# Recognition of Na+:H+ antiporter subunit E by a minibinder

The target was multicomponent Na+:H+ antiporter subunit E from Actinomycetes.

Target sequence: MSVLTLPFRVAWFALWFTGQVVLSAGAVVKDVFTRGQAATPRVVRLPLTSEHDAHTTLLGMFITLTPGTLTLGVVEDAGPSGQAMLVHCMYDDDAETALASLRDMERRVLTAFSVRGGAR

Starting binder sequence: NEEEEEEEEEELAEFVLEAQKISAKKTMKEAKKIIKKLMKNNPAYKKRSKLNKILFKYQDKLFEAIENGDFEKIFETFFEALLENA

Modelled complex:
Amino acid sequence: MSVLTLPFRVAWFALWFTGQVVLSAGAVVKDVFTRGQAATPRVVRLPLTSEHDAHTTLLGMFITLTPGTLTLGVVEDAGPSGQAMLVHCMYDDDAETALASLRDMERRVLTAFSVRGGAR
Amino acid sequence: NEEEEEEEEEELAEFVLEAQKISAKKTMKEAKKIIKKLMKNNPAYKKRSKLNKILFKYQDKLFEAIENGDFEKIFETFFEALLENA
């Protein structure tokens, strides 16, 4: 991907992320009205696909900004990047749903914030 | 109306910030317990301690900005993180 598309990719990600935050905020409000009965807290292990600390840091920040999820940091892992992120998730129905959402977020962060010039 | 649109934008921003504050309050106590155990007892977590310090530095800055309702600080925190990892 070229540097010329970078502002467009970031803008597209920002629109998507805003929608995700609003939806997640709704889940928090539902939890308040049900006195905490909507929450299904769990820790999910997300194998990371990027080896770059910048991507990992950005992903952690977006997860932290999303109501209902919080990064607990990374661990060394045998997967493609050599590390996995541990994420505390409150409002997903099961671990598979939570993991699918986190994989999608990582994919979108990498798409939006990757600079494929390599040779620099 | 311009006044009505500005009120809707403020209401959405306040909605998101309040949800973020509620979520952070509910999760932080348990998260600190888990992080403490990981730092003490998990070698694979300890091997990434430098990256995790960076992650938690920015997490703390984001939560401070959220607590204060400071959207400019949230943006600045992302920009700072990009520069540090450049």
């Amino acid at each position: 991907m070229s540097v010329l598309t970078l502002p467009f990719r970031v803008a597209w990600f920002a629109l998507w992320f805003t929608g995700q935050v609003v939806l997640s905020a709704g889940a928090v409000v539902k939890d308040v009205f049900t006195r905490g009965q909507a929450a299904t807290p769990r820790v999910v292990r997300l194998p990371l696909t990027s080896e770059h600390d910048a991507h990992t840091t950005l992903l952690g920040m977006f997860i932290t900004l999303t109501p209902g999820t919080l990064t607990l940091g990374v661990v060394e892992d045998a997967g493609p990047s050599g590390q996995a992120m541990l994420v505390h998730c409150m409002y997903d129905d099961d671990a598979e749903t939570a993991l699918a959402s986190l994989r999608d977020m990582e994919r979108r962060v990498l798409t939006a914030f990757s600079v494929r010039g390599g040779a620099r | 109306n311009e006044e009505e649109e500005e009120e809707e934008e403020e209401e959405l921003a306040e909605f998101v910030l309040e949800a973020q504050k509620i979520s952070a309050k509910k999760t932080m106590k348990e998260a600190k317990k888990i992080i403490k155990k990981l730092m003490k007892n998990n070698p694979a977590y300890k091997k990434r301690s430098k990256l995790n310090k960076i992650l938690f530095k920015y997490q703390d800055k984001l939560f401070e900005a959220i607590e204060n309702g400071d959207f400019e600080k949230i943006f600045e925190t992302f920009f700072e993180a990009l520069l540090e990892n450049a």

All structures and binding outcomes were predicted by computation, and none was measured.

## Trial 1: N1H+M28R

With N1H+M28R, predicted binding held steady. Binder position 1, in a loop, made no lasting target contact as either asparagine or histidine. In helix 1, Arg28 only grazed target Leu70, as methionine had. The starting design remained the baseline.

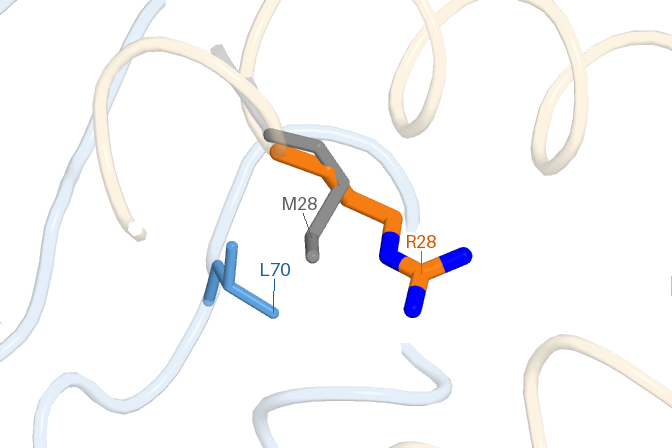
M28R beside target Leu70, with the old side chain gray, the new one orange and the target blue. Dashes in these pictures mark polar contacts in a single prediction; a bond that most other predictions lack is treated as absent in the text.

## Trial 2: E30L+R48Y

Against the baseline, E30L+R48Y lost on predicted binding. In binder helix 2, Tyr48 preserved arginine's packing along target Val74, Val75 and Glu76, but gave up the salt bridge to Glu76 and the hydrogen bond to Gln83. In helix 1, Leu30 lost glutamate's faint contact with target His88. Aromatic packing may have been a poor substitute for arginine's polar interactions, although neither edit was tested alone.

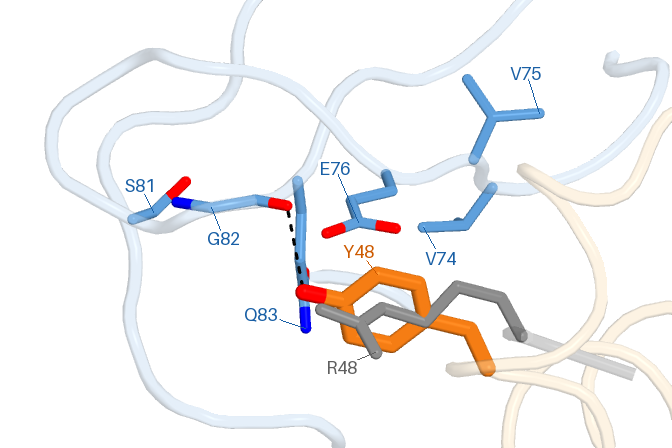
R48Y with target Val74, Val75, Glu76, Gly82 and Gln83.

## Trial 3: F56L+N85V

The computed consequence of F56L+N85V was preserved binding, and the baseline stayed. In binder helix 2, Phe56 had rested on target Leu72 and Gly73, whereas leucine scarcely reached Leu72. In helix 3, Val85 extended asparagine's contact with target Ala54 to Asp53 and Thr57. A loss and a gain may have cancelled, or both may have mattered little.

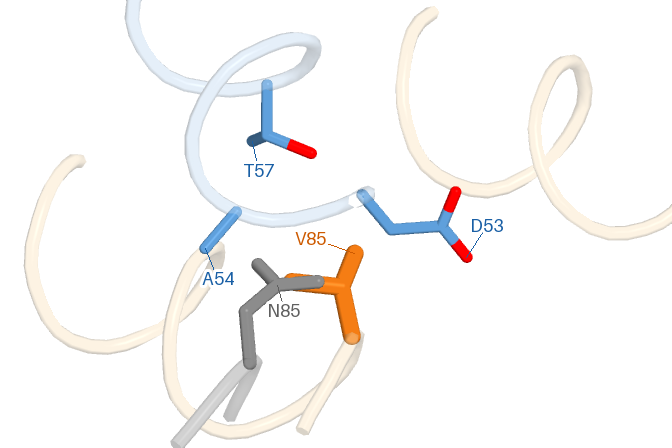
N85V with target Asp53, Ala54 and Thr57.

## Trial 4: Q59N+N85D

Modeling suggested that, upon Q59N+N85D, the binder lost a great deal of affinity. Gln59, in helix 2, had hydrogen-bonded to target Thr64 and the Thr71 backbone while lying against Leu70. Asparagine, a methylene shorter, reached only Thr64. Binder Asp85 gained a hydrogen bond to target Thr57 but placed its charge beside Asp53. Both lost reach and charge repulsion were plausible causes.

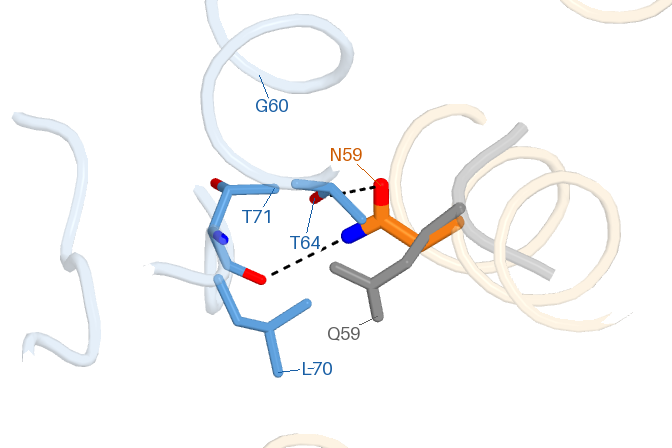
Q59N with target Gly60, Thr64, Leu70 and Thr71.

## Trial 5: Q59L+L62D

Of the baseline and the Q59L+L62D variant, the better predicted binder was the baseline. Binder Leu59 contacted target Met61 and Thr64 but could not form glutamine's hydrogen bonds. A turn along helix 2, Leu62 had nestled against target Met61, Thr64 and Leu65. Aspartate hardly engaged this largely nonpolar patch, which would be expected to accommodate a charge poorly.

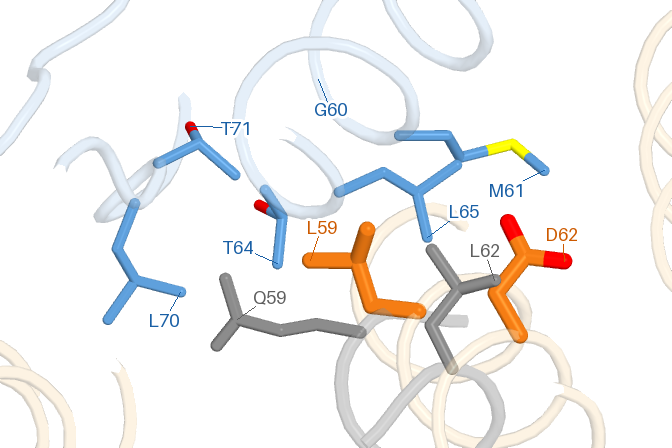
Q59L+L62D with target Met61, Thr64, Leu65, Leu70 and Thr71.

## Trial 6: T27I+R48E

The binding prediction for T27I+R48E was a loss. In binder helix 1, Ile27 kept threonine's contact with target Met90 and exchanged His88 for Gly68, Thr69 and Leu70. Binder Glu48 retained none of arginine's contacts. Reversing the charge near target Glu76 probably outweighed any benefit from the broader packing.

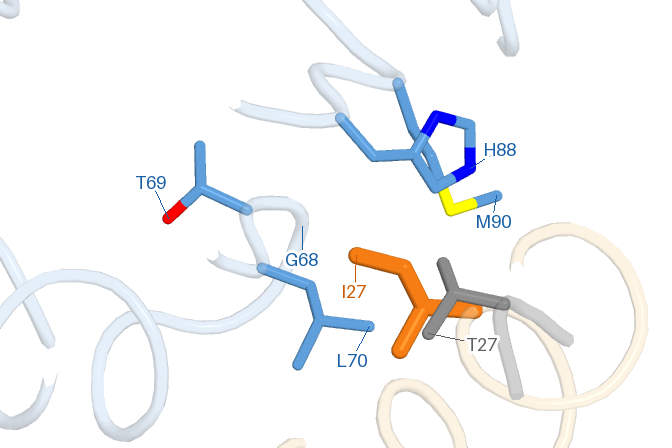
T27I with target Gly68, Thr69, Leu70, His88 and Met90.

## Trial 7: A31Y+Q59W

When A31Y+Q59W was tried, modeled binding dropped sharply. In binder helix 1, Ala31 had only brushed target Leu70 and Leu72. Tyrosine pressed against Leu72 and His88, but binder Thr27, Ile34 and Leu38 all lost contacts, suggesting crowding. Binder Trp59 lay against target Thr64 without glutamine's hydrogen bonds. Either bulky ring could have contributed.

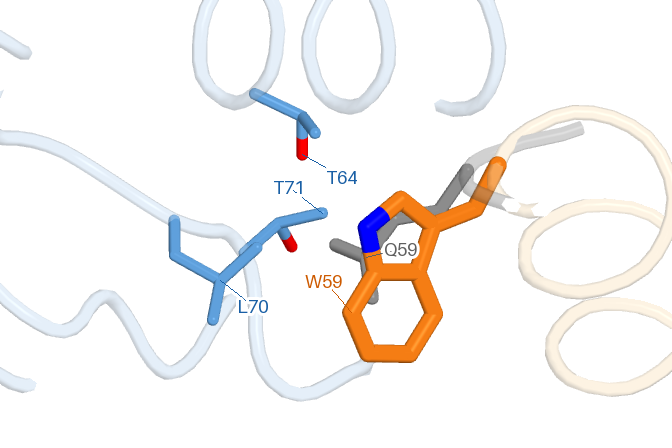
Q59W with target Thr64, Leu70 and Thr71.

## Trial 8: S23N+F56Y

S23N+F56Y was predicted to lose to the baseline on binding. In binder helix 1, Ser23 had fitted against target Pro67 and hydrogen-bonded to the Gly68 backbone. The larger asparagine did neither, perhaps for lack of room. Binder Tyr56 kept phenylalanine's packing and added a hydrogen bond to the backbone of target Leu72, yet this did not rescue the pair.

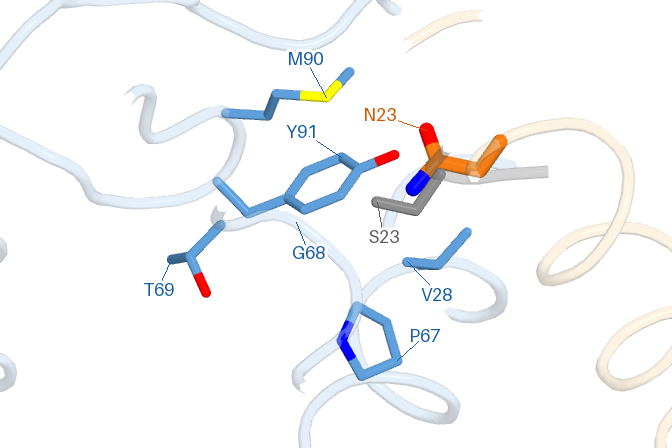
S23N with target Val28, Pro67, Gly68 and Met90.

## Trial 9: E30K+L38H

The predicted consequence of E30K+L38H was weakened binding. In binder helix 1, Lys30 remained peripheral, skimming target Pro41 and His88, while His38 lost leucine's hydrophobic contact with target Leu86. Binder Tyr45 also lost its hydrogen bond to the target Leu72 backbone. The pair apparently loosened the interface while offering little in return.

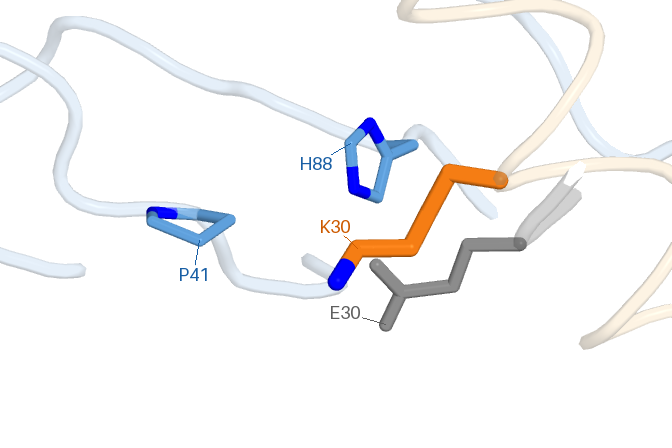
E30K with target Pro41 and His88.

## Trial 10: K26I+M28R

Upon K26I+M28R, the binder gained modeled affinity, and this variant became the baseline. In helix 1, Ile26 gave up lysine's salt bridge to target Asp31 but stayed against Met90. Binder Arg28 still only grazed target Leu70, while binder Thr27 shifted from target His88 to Leu70.

A branched hydrophobic side chain may have suited the methionine surface better than a flexible, charged one. The tie in trial 1, which included M28R, pointed toward K26I without isolating its effect.

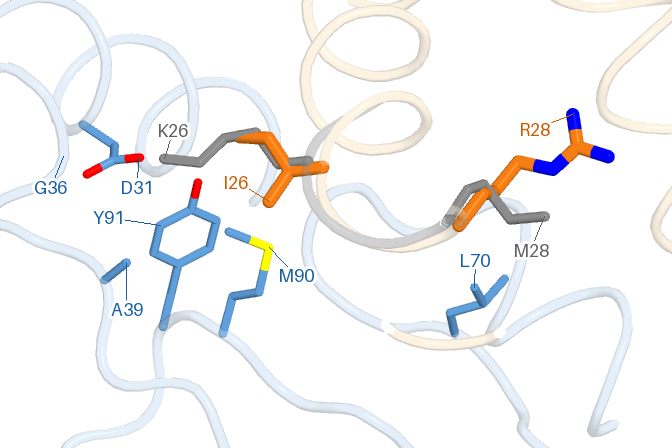
K26I+M28R with target Asp31, Leu70, Met90 and Tyr91.

## Trial 11: S23T+F63Y

Between the new baseline and the S23T+F63Y variant, predicted binding favored the baseline. Binder Thr23 touched target Val28 and Gly68 but lost serine's Pro67 packing and Gly68 hydrogen bond. In helix 2, Tyr63 covered target Thr64 and Leu70 as phenylalanine had. The added methyl at 23 may have fitted poorly, or the added hydroxyl at 63 may have been costly to bury.

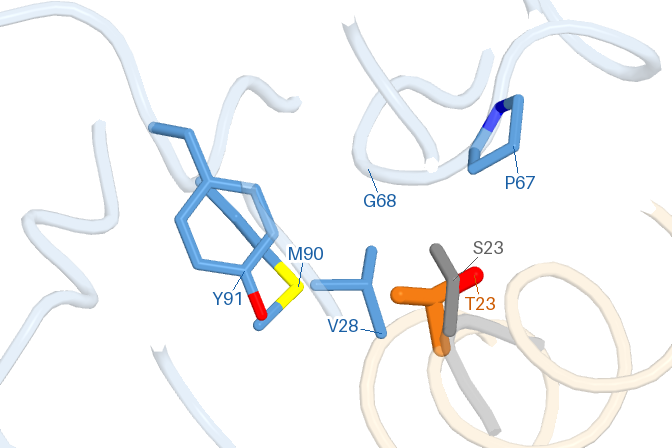
S23T with target Val28, Pro67, Gly68 and Met90.

## Trial 12: L38A+F56I

The computed verdict on L38A+F56I was a large loss of binding. Binder Ala38 no longer reached target Leu86, and binder Ile56 lost the aromatic ring's hold on target Leu72 and Gly73. The salt bridge from binder Arg48 to target Glu76 also disappeared. Shrinking both hydrophobic side chains probably left the target's strands poorly covered.

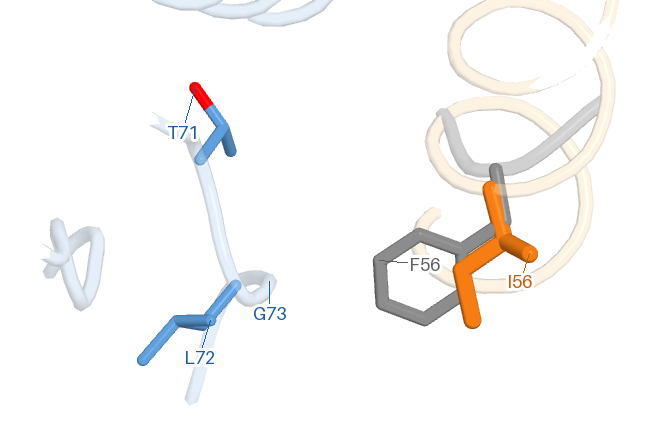
F56I with target Thr71, Leu72 and Gly73.

## Trial 13: Q20M+R28M

With Q20M+R28M, predicted binding stayed about level, and the baseline was kept. In binder helix 1, Gln20 had hydrogen-bonded to the target Leu65 backbone and touched Pro67. Methionine instead leaned on Leu65, possibly an even exchange. Restoring binder Met28 left the marginal contact with target Leu70 unchanged, again suggesting a minor role for that position.

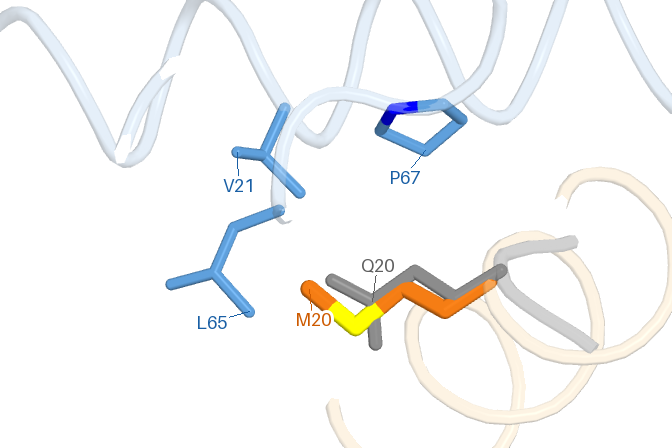
Q20M with target Val21, Leu65 and Pro67.

## Trial 14: S23A+L51E

Against the baseline, S23A+L51E tied on predicted binding and was not adopted. Binder Ala23 kept the contact with target Pro67 without serine's hydrogen bond. Alongside the asparagine and threonine results, this suggested that small size mattered more than the hydroxyl.

In helix 2, Glu51 gave up leucine's packing against target Asp53, Thr56 and Val74, and binder Arg48 lost its salt bridge. The contacts did not explain why these losses were tolerated.

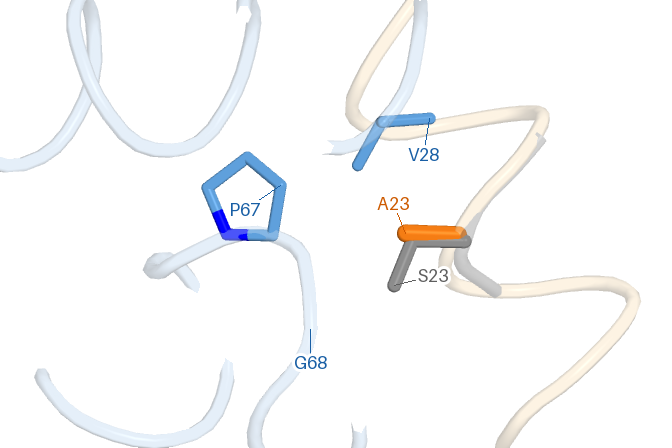
S23A with target Val28, Pro67 and Gly68.

## Trial 15: F15M+I26M

The modeled result of F15M+I26M was weaker binding. In binder helix 1, Phe15 had lain across target Ala25, Gly26 and Val29. Met15 instead brushed Val75 and Leu86 on the target's strands, implying a different binding pose. Binder Met26 lost isoleucine's contact with target Met90. Flexible methionines may have anchored the helix less well, though the changed pose made any local explanation uncertain.

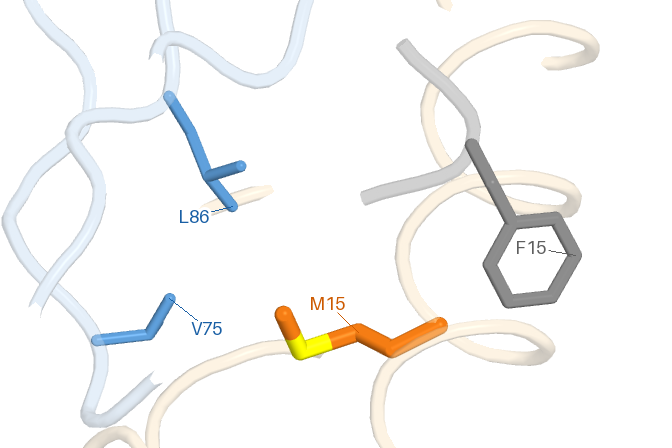
F15M with target Val75 and Leu86, the old binder superimposed on the new pose.

## Trial 16: E30H+N85V

Modeling suggested that, upon E30H+N85V, the binder gained affinity, and both edits were carried forward. Where binder Glu30 had scarcely met target His88, histidine packed against it and formed a hydrogen bond. Binder Val85 kept the baseline's contacts with target Asp53 and Ala54, replacing a hydrogen bond to Thr57 with packing. N85V had appeared in the tie of trial 3, but alongside F56L, so the gain could not be assigned to His30 alone.

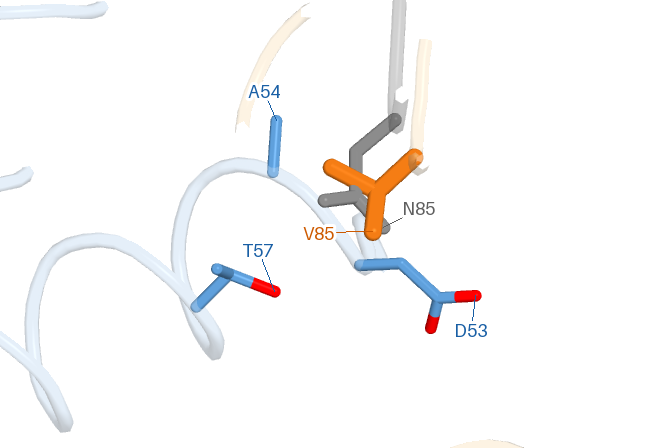
N85V with target Asp53, Ala54 and Thr57.

## The final design: K26I+M28R+E30H+N85V

The best design combined the edits of trials 10 and 16 and was predicted to bind far better than the starting design, with a confidently modeled interface.

Final binder sequence: NEEEEEEEEEELAEFVLEAQKISAKITRKHAKKIIKKLMKNNPAYKKRSKLNKILFKYQDKLFEAIENGDFEKIFETFFEALLEVA

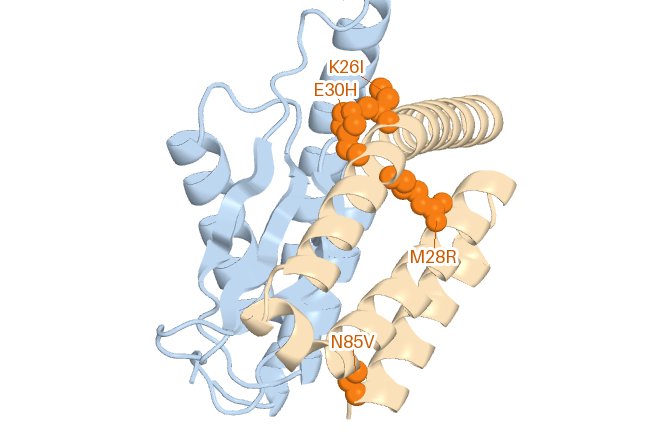
The final complex, with the target pale blue, the binder pale orange and the side chains of K26I+M28R+E30H+N85V as orange spheres.

## What this target wants from a binder

The predictions favored broad hydrophobic coverage. Binder Phe15, Ala19 and Ile22 lined the target helix bearing Ala25, Val28 and Val32, while binder Leu62 and Phe78 covered the patch around target Met61 and Leu65. Binder Ile34, Ile35, Leu38 and Phe56 covered target Leu72 and Leu86 on the strands.

Among polar residues, they favored glutamine at binder position 59, long enough to link target Thr64 to the Thr71 backbone, and arginine at 48, beside target Glu76 and Gln83. Binder Tyr45 and Asn52 hydrogen-bonded to the target backbone but were never varied. Position 23 suited a small serine or alanine. The improved designs placed a branched hydrophobe at 26 against target Met90, then histidine at 30 against His88 and valine at 85 against Ala54 and Thr57. Binder positions 1, 20, 28 and 51 appeared tolerant of the changes tried.

The predictions disfavored variants that replaced binder Gln59 or Arg48, enlarged residue 23, put aspartate at 62, removed Leu38, or placed methionines at 15 and 26. Because every trial paired its edits, these preferences remained inferences about the individual positions.